# Side-chain changes in a minibinder against a flavodoxin family protein

The target, a flavodoxin family protein from Eubacteriaceae: MTKSRNIVVIAASLRRGNSERLGDAFIEGARAAGHHVEKISLQTKKIRYCTGCEACAVTGLCVFSDDAPDIAEKIMNADAVVFALPVYFGSIPGQLKTLFDRMTPYFRKPYRFRKVVVLACADQDRRDMFTGVKQSVESWLYAFSKAKLTDTLFVGGVNHAGDIEGHPALKQAEALGKNLYSIQP

The starting binder, 67 residues long: DQDDRLVILAQLIVLIAKFIKEKLPKEDYETAIERVLKVFMKAYKSLGISKKKAERMSKRFRIYVLQ

Structure prediction before any mutation:
């Protein structure tokens, strides 16, 4: 039995679809291992663009009281963070990038997470469809250098909702969630 | 609208913090901070920033200026 962890899963799709289904499979595995998992769908959140004002360097907090601060604090307090996302134009969805920018007040603040996981779907079945996703997440992690992108699951050739049903990646995602904190990495 | 007012407030926070650190002698910092925070607390309230958030922002503003 592994120690119970707090895991935050960010569903970064604009609609329910293959990437969110992949995230749900991960959640099933993680919960079966005894972890506490919170799923946050960005589709229903209001996240304003960072204005570059730098007031948070002075006051410690963004002046906007939209959904970004609560999500950011949940990320900072999680043991692991998982991004379930579709590939848009070779990268992460714009709303996820906006959330990353809105984490500026948390630069150099204490955080718990050490493991980051990406579960990504693309319409084309080519590995180079995911290079920009990996790079974007790793660039964000420069601000959180104690954490690593420890696991990725990239699924090409899925486009319409339901295309991932029956795909072996669903069992792979479930196993990843179950084994995220297994004794043997 | 309220978002535009919040952006203006954010710009004023930065401008005023910079002005105190760059233009005032250090013996005046405490007085300037006290006067500015009274104004900022009214602005925070009028713009819907919670009392708890406003107090956290005021504490950090003071720390920033005094560094």
């Amino acid at each position: 039995m592994t120690k119970s962890r707090n895991i935050v899963v960010i569903a970064a799709s604009l609609r329910r679809g293959n990437s969110e289904r992949l995230g749900d499979a991960f959640i099933e595995g993680a919960r079966a291992a005894g972890h506490h998992v919170e799923k946050i769908s960005l589709q229903t959140k209001k996240i304003r663009y960072c204005t570059g004002c730098e007031a948070c360097a002075v006051t410690g907090l963004c002046v906007f009281s939209d959904d970004a601060p609560d999500i950011a604090e949940k990320i900072m307090n999680a043991d692991a963070v998982v991004f379930a996302l579709p590939v848009y134009f070779g990268s992460i969805p714009g709303q996820l990038k906006t959330l990353f920018d809105r984490m500026t007040p948390y630069f150099r603040k204490p955080y718990r997470f050490r493991k980051v996981v990406v579960l990504a779907c693309a319409d084309q079945d080519r590995r180079d469809m995911f290079t920009g996703v990996k790079q974007s997440v790793e660039s964000w992690l420069y601000a959180f250098s104690k954490a690593k992108l420890t696991d990725t699951l990239f699924v090409g050739g899925v486009n319409h909702a339901g295309d991932i049903e029956g795909h072996p990646a669903l069992k792979q995602a479930e196993a990843l969630g179950k084994n995220l904190y297994s004794i043997q990495p | 609208d309220q978002d535009d007012r919040l952006v203006i407030l954010a710009q004023l926070i930065v401008l005023i913090a910079k002005f105190i650190k760059e233009k005032l002698p250090k013996e005046d910092y405490e007085t300037a901070i006290e006067r500015v925070l009274k104004v900022f607390m009214k602005a925070y309230k009028s713009l819907g920033i919670s009392k708890k958030k406003a107090e956290r922002m005021s504490k950090r503003f003071r720390i920033y200026v005094l560094q």

The site lay between target R48 and S65, where a short helix bearing A55, V58 and T59 was flanked by loops. Binder helix 1 laid L6, V7, A10, I13, V14 and A17 along this largely nonpolar surface, while its D3 formed a salt bridge with target R48. Binder helix 3 covered target V58, T59 and L61, and its K53 made hydrogen bonds to target S65 and the backbone of C62 and F64.

All structures and binding outcomes here were predicted by a model, and experiments might show something different.

## 1. Positions 61 and 64

The first candidate changed F to I at position 61 and Y to V at position 64. Both binder residues had rested on target V58, with F61 also forming a backbone hydrogen bond to it and Y64 reaching target A57.

It ranked far worse than the starting sequence and was dropped. No reliable binding geometry emerged. The shorter, branched side chains may have covered target V58 poorly, although neither change was tested alone.

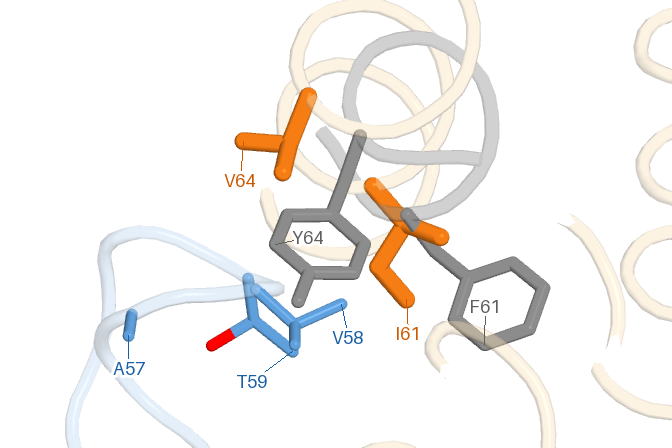
F to I at position 61 and Y to V at position 64 beside target A57, V58 and T59, with old side chains gray, new ones orange and target residues blue. Dashes in these pictures mark polar contacts in a single prediction; some don't hold up in repeat predictions, and the text doesn't count them.

## 2. Positions 11 and 56

Next came Q to R at position 11 and R to K at position 56. Binder Q11 had lacked a consistent partner, whereas R56 had leaned on target L61.

Predicted affinity was higher, and this candidate became the parent sequence for further changes. Binder K56 kept the contact with target L61, and R11 grazed target T51 and C53. These small differences did not reveal which change helped.

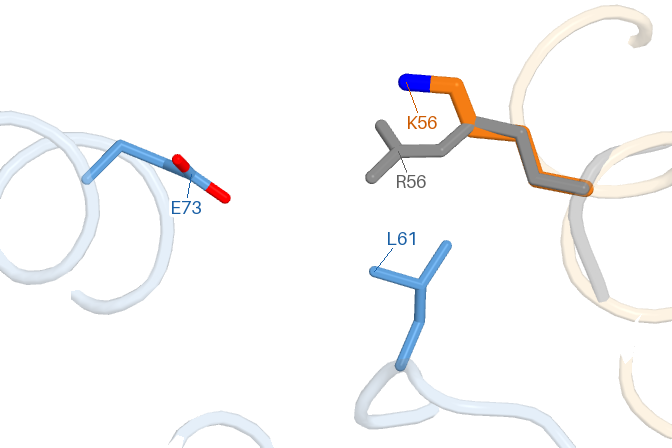
R to K at position 56, with target L61 and E73.

## 3. Position 19

The sole change was F to Y at position 19, a helix 1 residue with no lasting target contact.

The candidate scored above the parent sequence and replaced it. Binder Y19 also stayed off the target, so the contacts did not explain the benefit of the added hydroxyl.

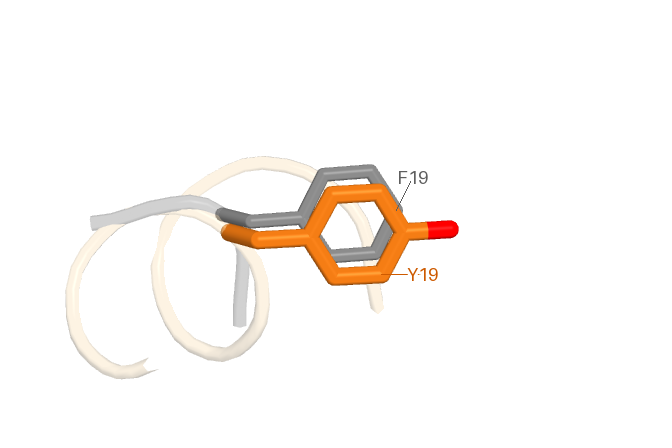
F to Y at position 19, with no target residue near enough to draw.

## 4. Positions 17 and 57

This candidate combined A to L at position 17 with M to H at position 57. Binder A17 had sat against target V58, and M57 against target T59 and L61.

It was predicted to bind far more weakly and was set aside, with its placement on the target uncertain. Leucine may have crowded a space suited to alanine, or the polar histidine ring may have fitted less well than flexible methionine.

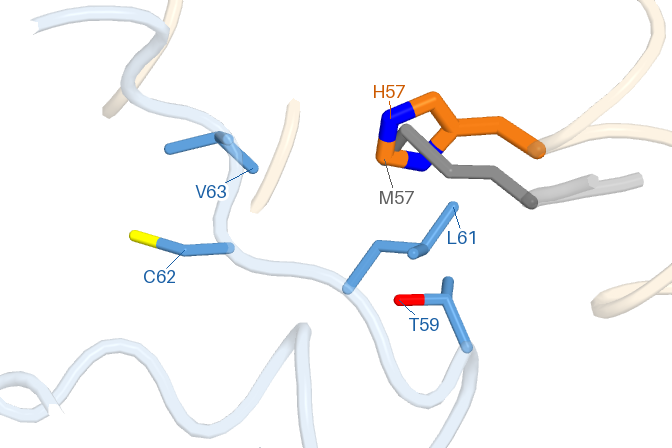
M to H at position 57, with target T59, L61, C62 and V63.

## 5. Position 10

Changing A to G at position 10 removed a methyl group that had nestled against target C53 and V63.

The ranking was essentially unchanged, and the parent sequence stayed. Binder G10 only brushed target C53, A55 and V63, and binder F61 lost its backbone hydrogen bond to target V58. The methyl group appeared dispensable.

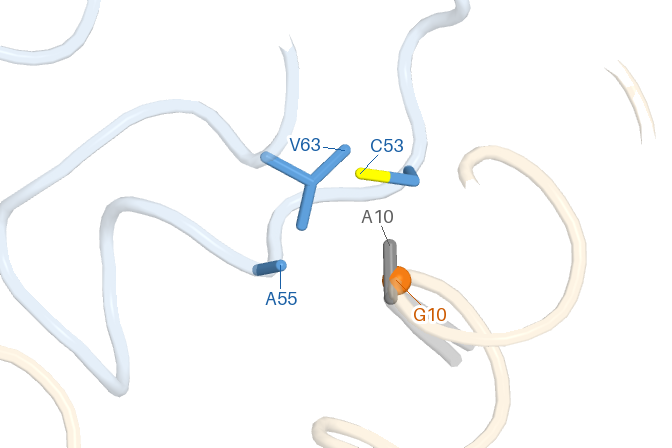
A to G at position 10, with target C53, A55 and V63.

## 6. Positions 18 and 64

The changes were K to Y at position 18 and Y to F at position 64. In the parent sequence, K18 had skimmed target E54, and Y64 had rested on target V58.

This pair ranked worse and was not kept. Binder Y18 found no regular partner, while F64 lay against target A57 and V58. Since aromatic packing survived, the cost may have come from losing the hydroxyl at position 64 or the positive charge near target E54.

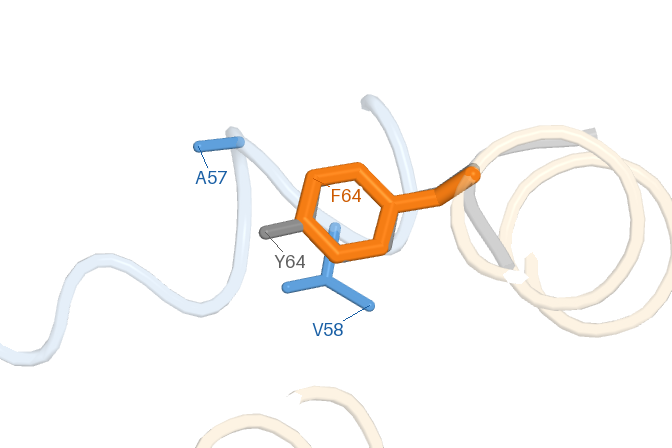
Y to F at position 64, with target A57 and V58.

## 7. Positions 10 and 64

Here A to W at position 10 accompanied Y to V at position 64. The alanine had touched target C53 and V63, and the tyrosine target V58.

The candidate scored far below the parent sequence and was discarded. It could not be placed with confidence. Tryptophan was plausibly too bulky for its site, but binder V64, shared with candidate 1, could also have been responsible.

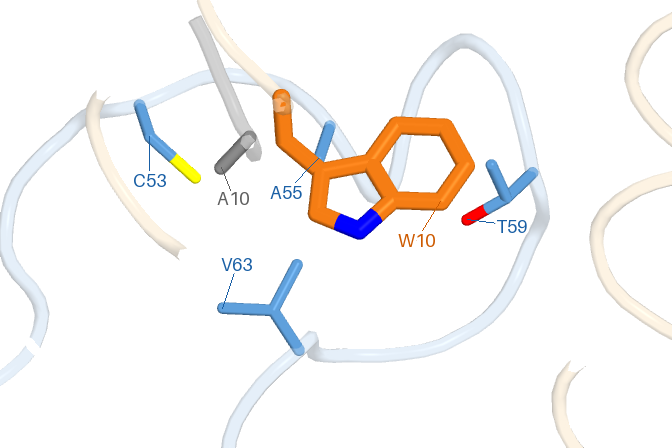
A to W at position 10, with target C53, A55, T59 and V63.

## 8. Position 37

On binder helix 2, L to N at position 37 replaced a residue that had made no sustained target contact.

Predicted affinity stayed about level, so the parent sequence was retained. Binder N37 likewise remained off the target. The backbone hydrogen bond between binder F61 and target V58 disappeared, as in candidate 5, suggesting that it was not essential.

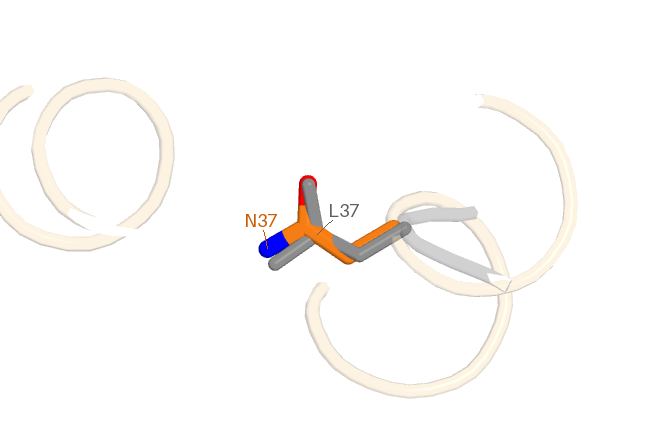
L to N at position 37, with no target residue near enough to draw.

## 9. Positions 13 and 18

This candidate carried I to E at position 13 and K to Y at position 18. Binder I13 had packed against target V58 and T59, while K18 had lightly touched target E54.

Binding was predicted to be far weaker, and both changes were dropped. Binder E13 made only glancing contact with target A55, V58, T59 and V63, although Y18 hydrogen-bonded to target E54. Putting a carboxylate on a mostly nonpolar patch probably cost more than that bond returned, though losing the lysine may have contributed.

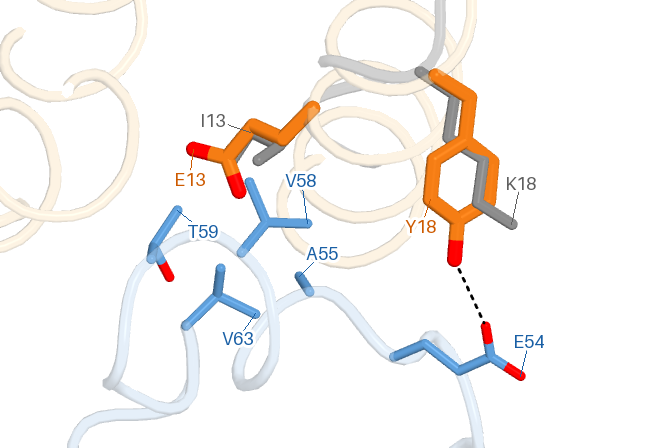
I to E at position 13 and K to Y at position 18, with target E54, A55, V58, T59 and V63.

## 10. Positions 11 and 17

R to F at position 11 was paired with A to Y at position 17. The arginine had just reached target C53, and the alanine had abutted target V58.

The result ranked far worse, leaving the parent sequence in place. No dependable pose was found. As in candidate 4, a larger residue at position 17 may have obstructed the approach of helix 1, but each case included a second change.

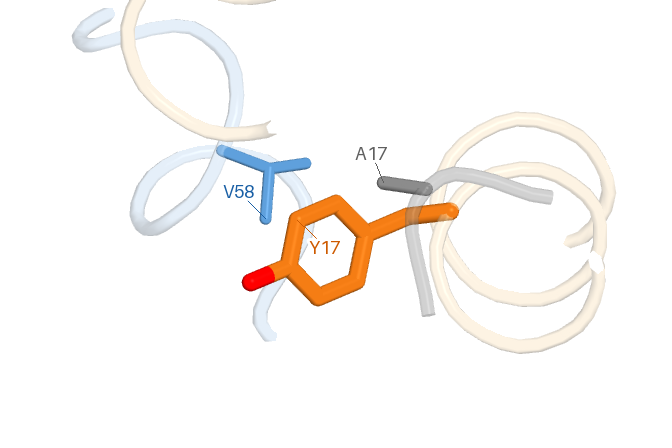
A to Y at position 17, with target V58.

## 11. Positions 15 and 29

The changes were L to R at position 15, on helix 1, and Y to K at position 29, on helix 2. Neither original residue had consistently touched the target.

Predicted to bind more tightly, this candidate became the parent sequence. Neither new residue engaged the target, leaving the gain unexplained by contacts. Both added positive charge, so an indirect electrostatic effect was possible.

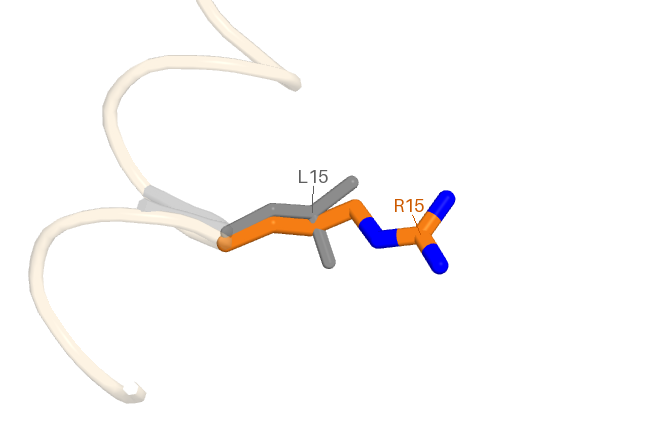
L to R at position 15, with no target residue near enough to draw.

## 12. Positions 56 and 57

K to R at position 56 restored the starting residue, alongside M to L at position 57. Binder K56 and M57 had both contacted target L61, with the methionine also covering target T59.

Predicted affinity was far lower, and the pair was rejected. Both new residues kept those partners, but binder K53 lost its packing against target L61 and gained a hydrogen bond to the backbone of target V63. Branched leucine may have altered how helix 3 sat, and the arginine may have undone an earlier gain.

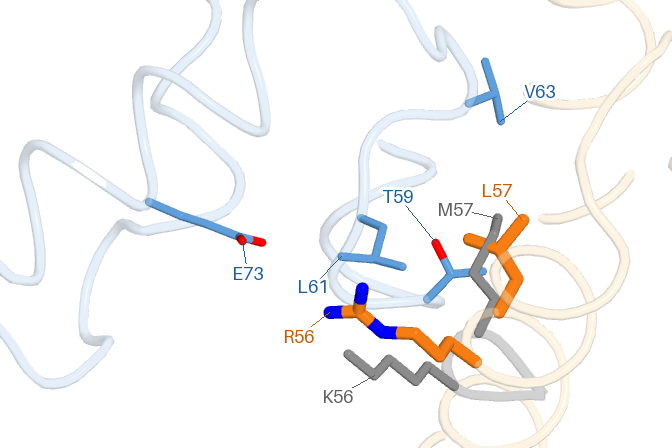
K to R at position 56 and M to L at position 57, with target T59, L61, V63 and E73.

## 13. Positions 57 and 63

This candidate joined M to R at position 57 with I to K at position 63. Binder M57 had lain across target T59 and L61, whereas binder I63 had no stable target partner.

It scored far below the parent sequence and went no further. Its bound arrangement was unresolved. Histidine, leucine and arginine at position 57 had each accompanied a large loss, suggesting a preference for methionine's slender, nonpolar chain, though none was tested alone.

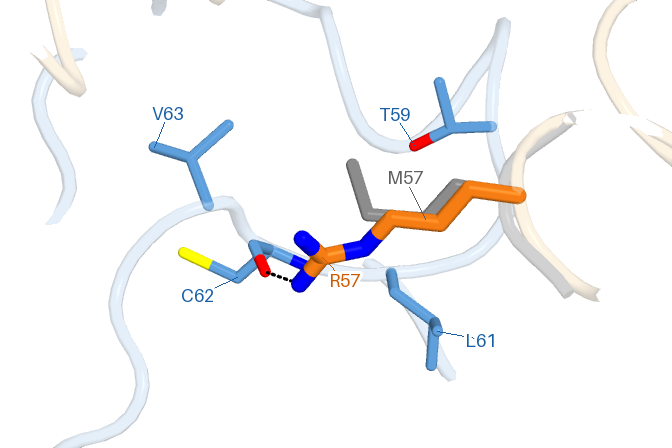
M to R at position 57, with target T59, L61, C62 and V63.

## 14. Positions 6 and 14

Helix 1 received L to H at position 6 and V to N at position 14. The leucine had touched target V63 and F64, and the valine target E54 and A55.

A far worse ranking left the parent sequence unchanged. Binder H6 kept the leucine's partners, and N14 hydrogen-bonded to the backbone of target C53 and E54. Elsewhere, binder D3 lost contact with target F64, and binder M57 reached target V63. The new bonds may not have repaid the cost of stripping water from polar side chains.

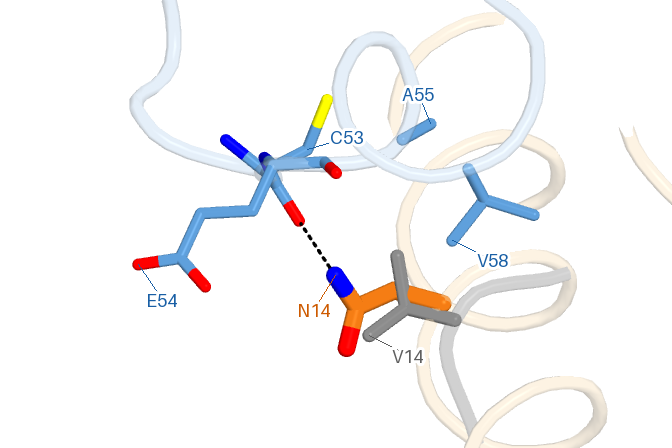
V to N at position 14, with target C53, E54, A55 and V58.

## 15. Positions 3 and 10

D to F at position 3 came with A to V at position 10. Binder D3 had paired with target R48 and touched target F64, while A10 had met target C53 and V63.

The candidate was predicted to bind far more weakly and was not adopted. Binder F3 lay against target R48 and F64 without the salt bridge, and V10 added target A55 to the alanine's contacts. Target V63 lost contact with binder L6 and gained it with binder M57. The missing charge pair, crowding by valine, or both could have explained the loss.

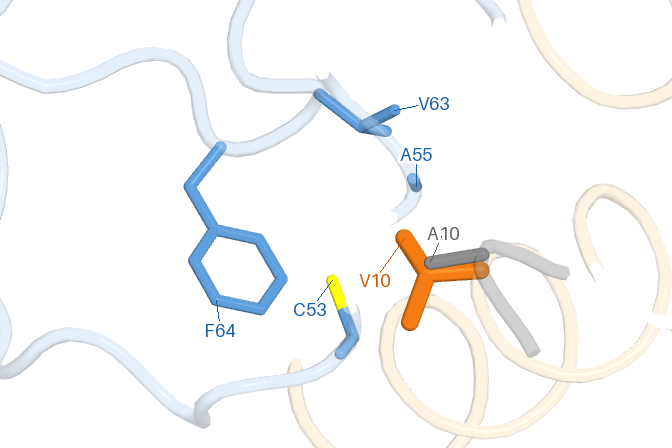
A to V at position 10, with target C53, A55, V63 and F64.

## The resulting design and the target's preferences

Candidate 11 was the best overall: DQDDRLVILARLIVRIAKYIKEKLPKEDKETAIERVLKVFMKAYKSLGISKKKAEKMSKRFRIYVLQ

It ranked far better than the start and had a confidently predicted interface. It carried Q to R at position 11, L to R at position 15, F to Y at position 19, Y to K at position 29 and R to K at position 56.

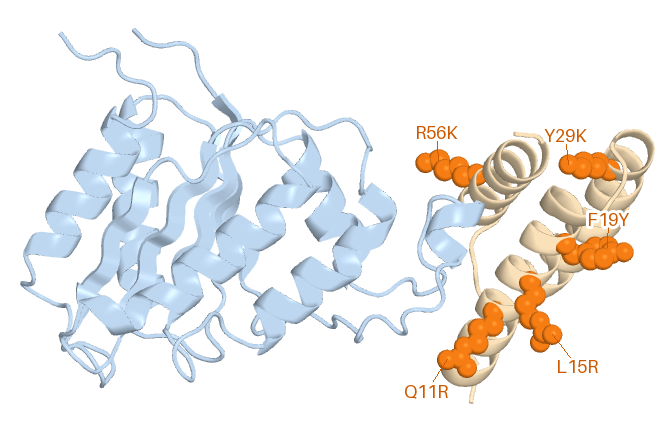
The whole final complex, with the target pale blue, the binder pale orange and side chains that differ from the start as orange spheres.

The predictions favored preserving the core of the interface, with gains arising at its edge or away from it. On binder helix 1, that meant nonpolar L6, V7, I13 and V14, a small residue at position 10, alanine at position 17, and acidic D3 opposite target R48. On binder helix 3, it meant K53 hydrogen-bonding to the target loop, K56 and flexible M57 over target L61, R60 against target T59, and aromatic F61 and Y64 around target V58. Binder V7, K53 and R60 were never varied, and most other preferences rested on paired changes.

The predictions disfavored candidates with added bulk at binder positions 10 or 17, polar groups at 6, 13 or 14, smaller aliphatic residues at 61 or 64, or replacements for D3 or M57. New hydrogen bonds did not rescue candidates that gave up nonpolar side chains at this site.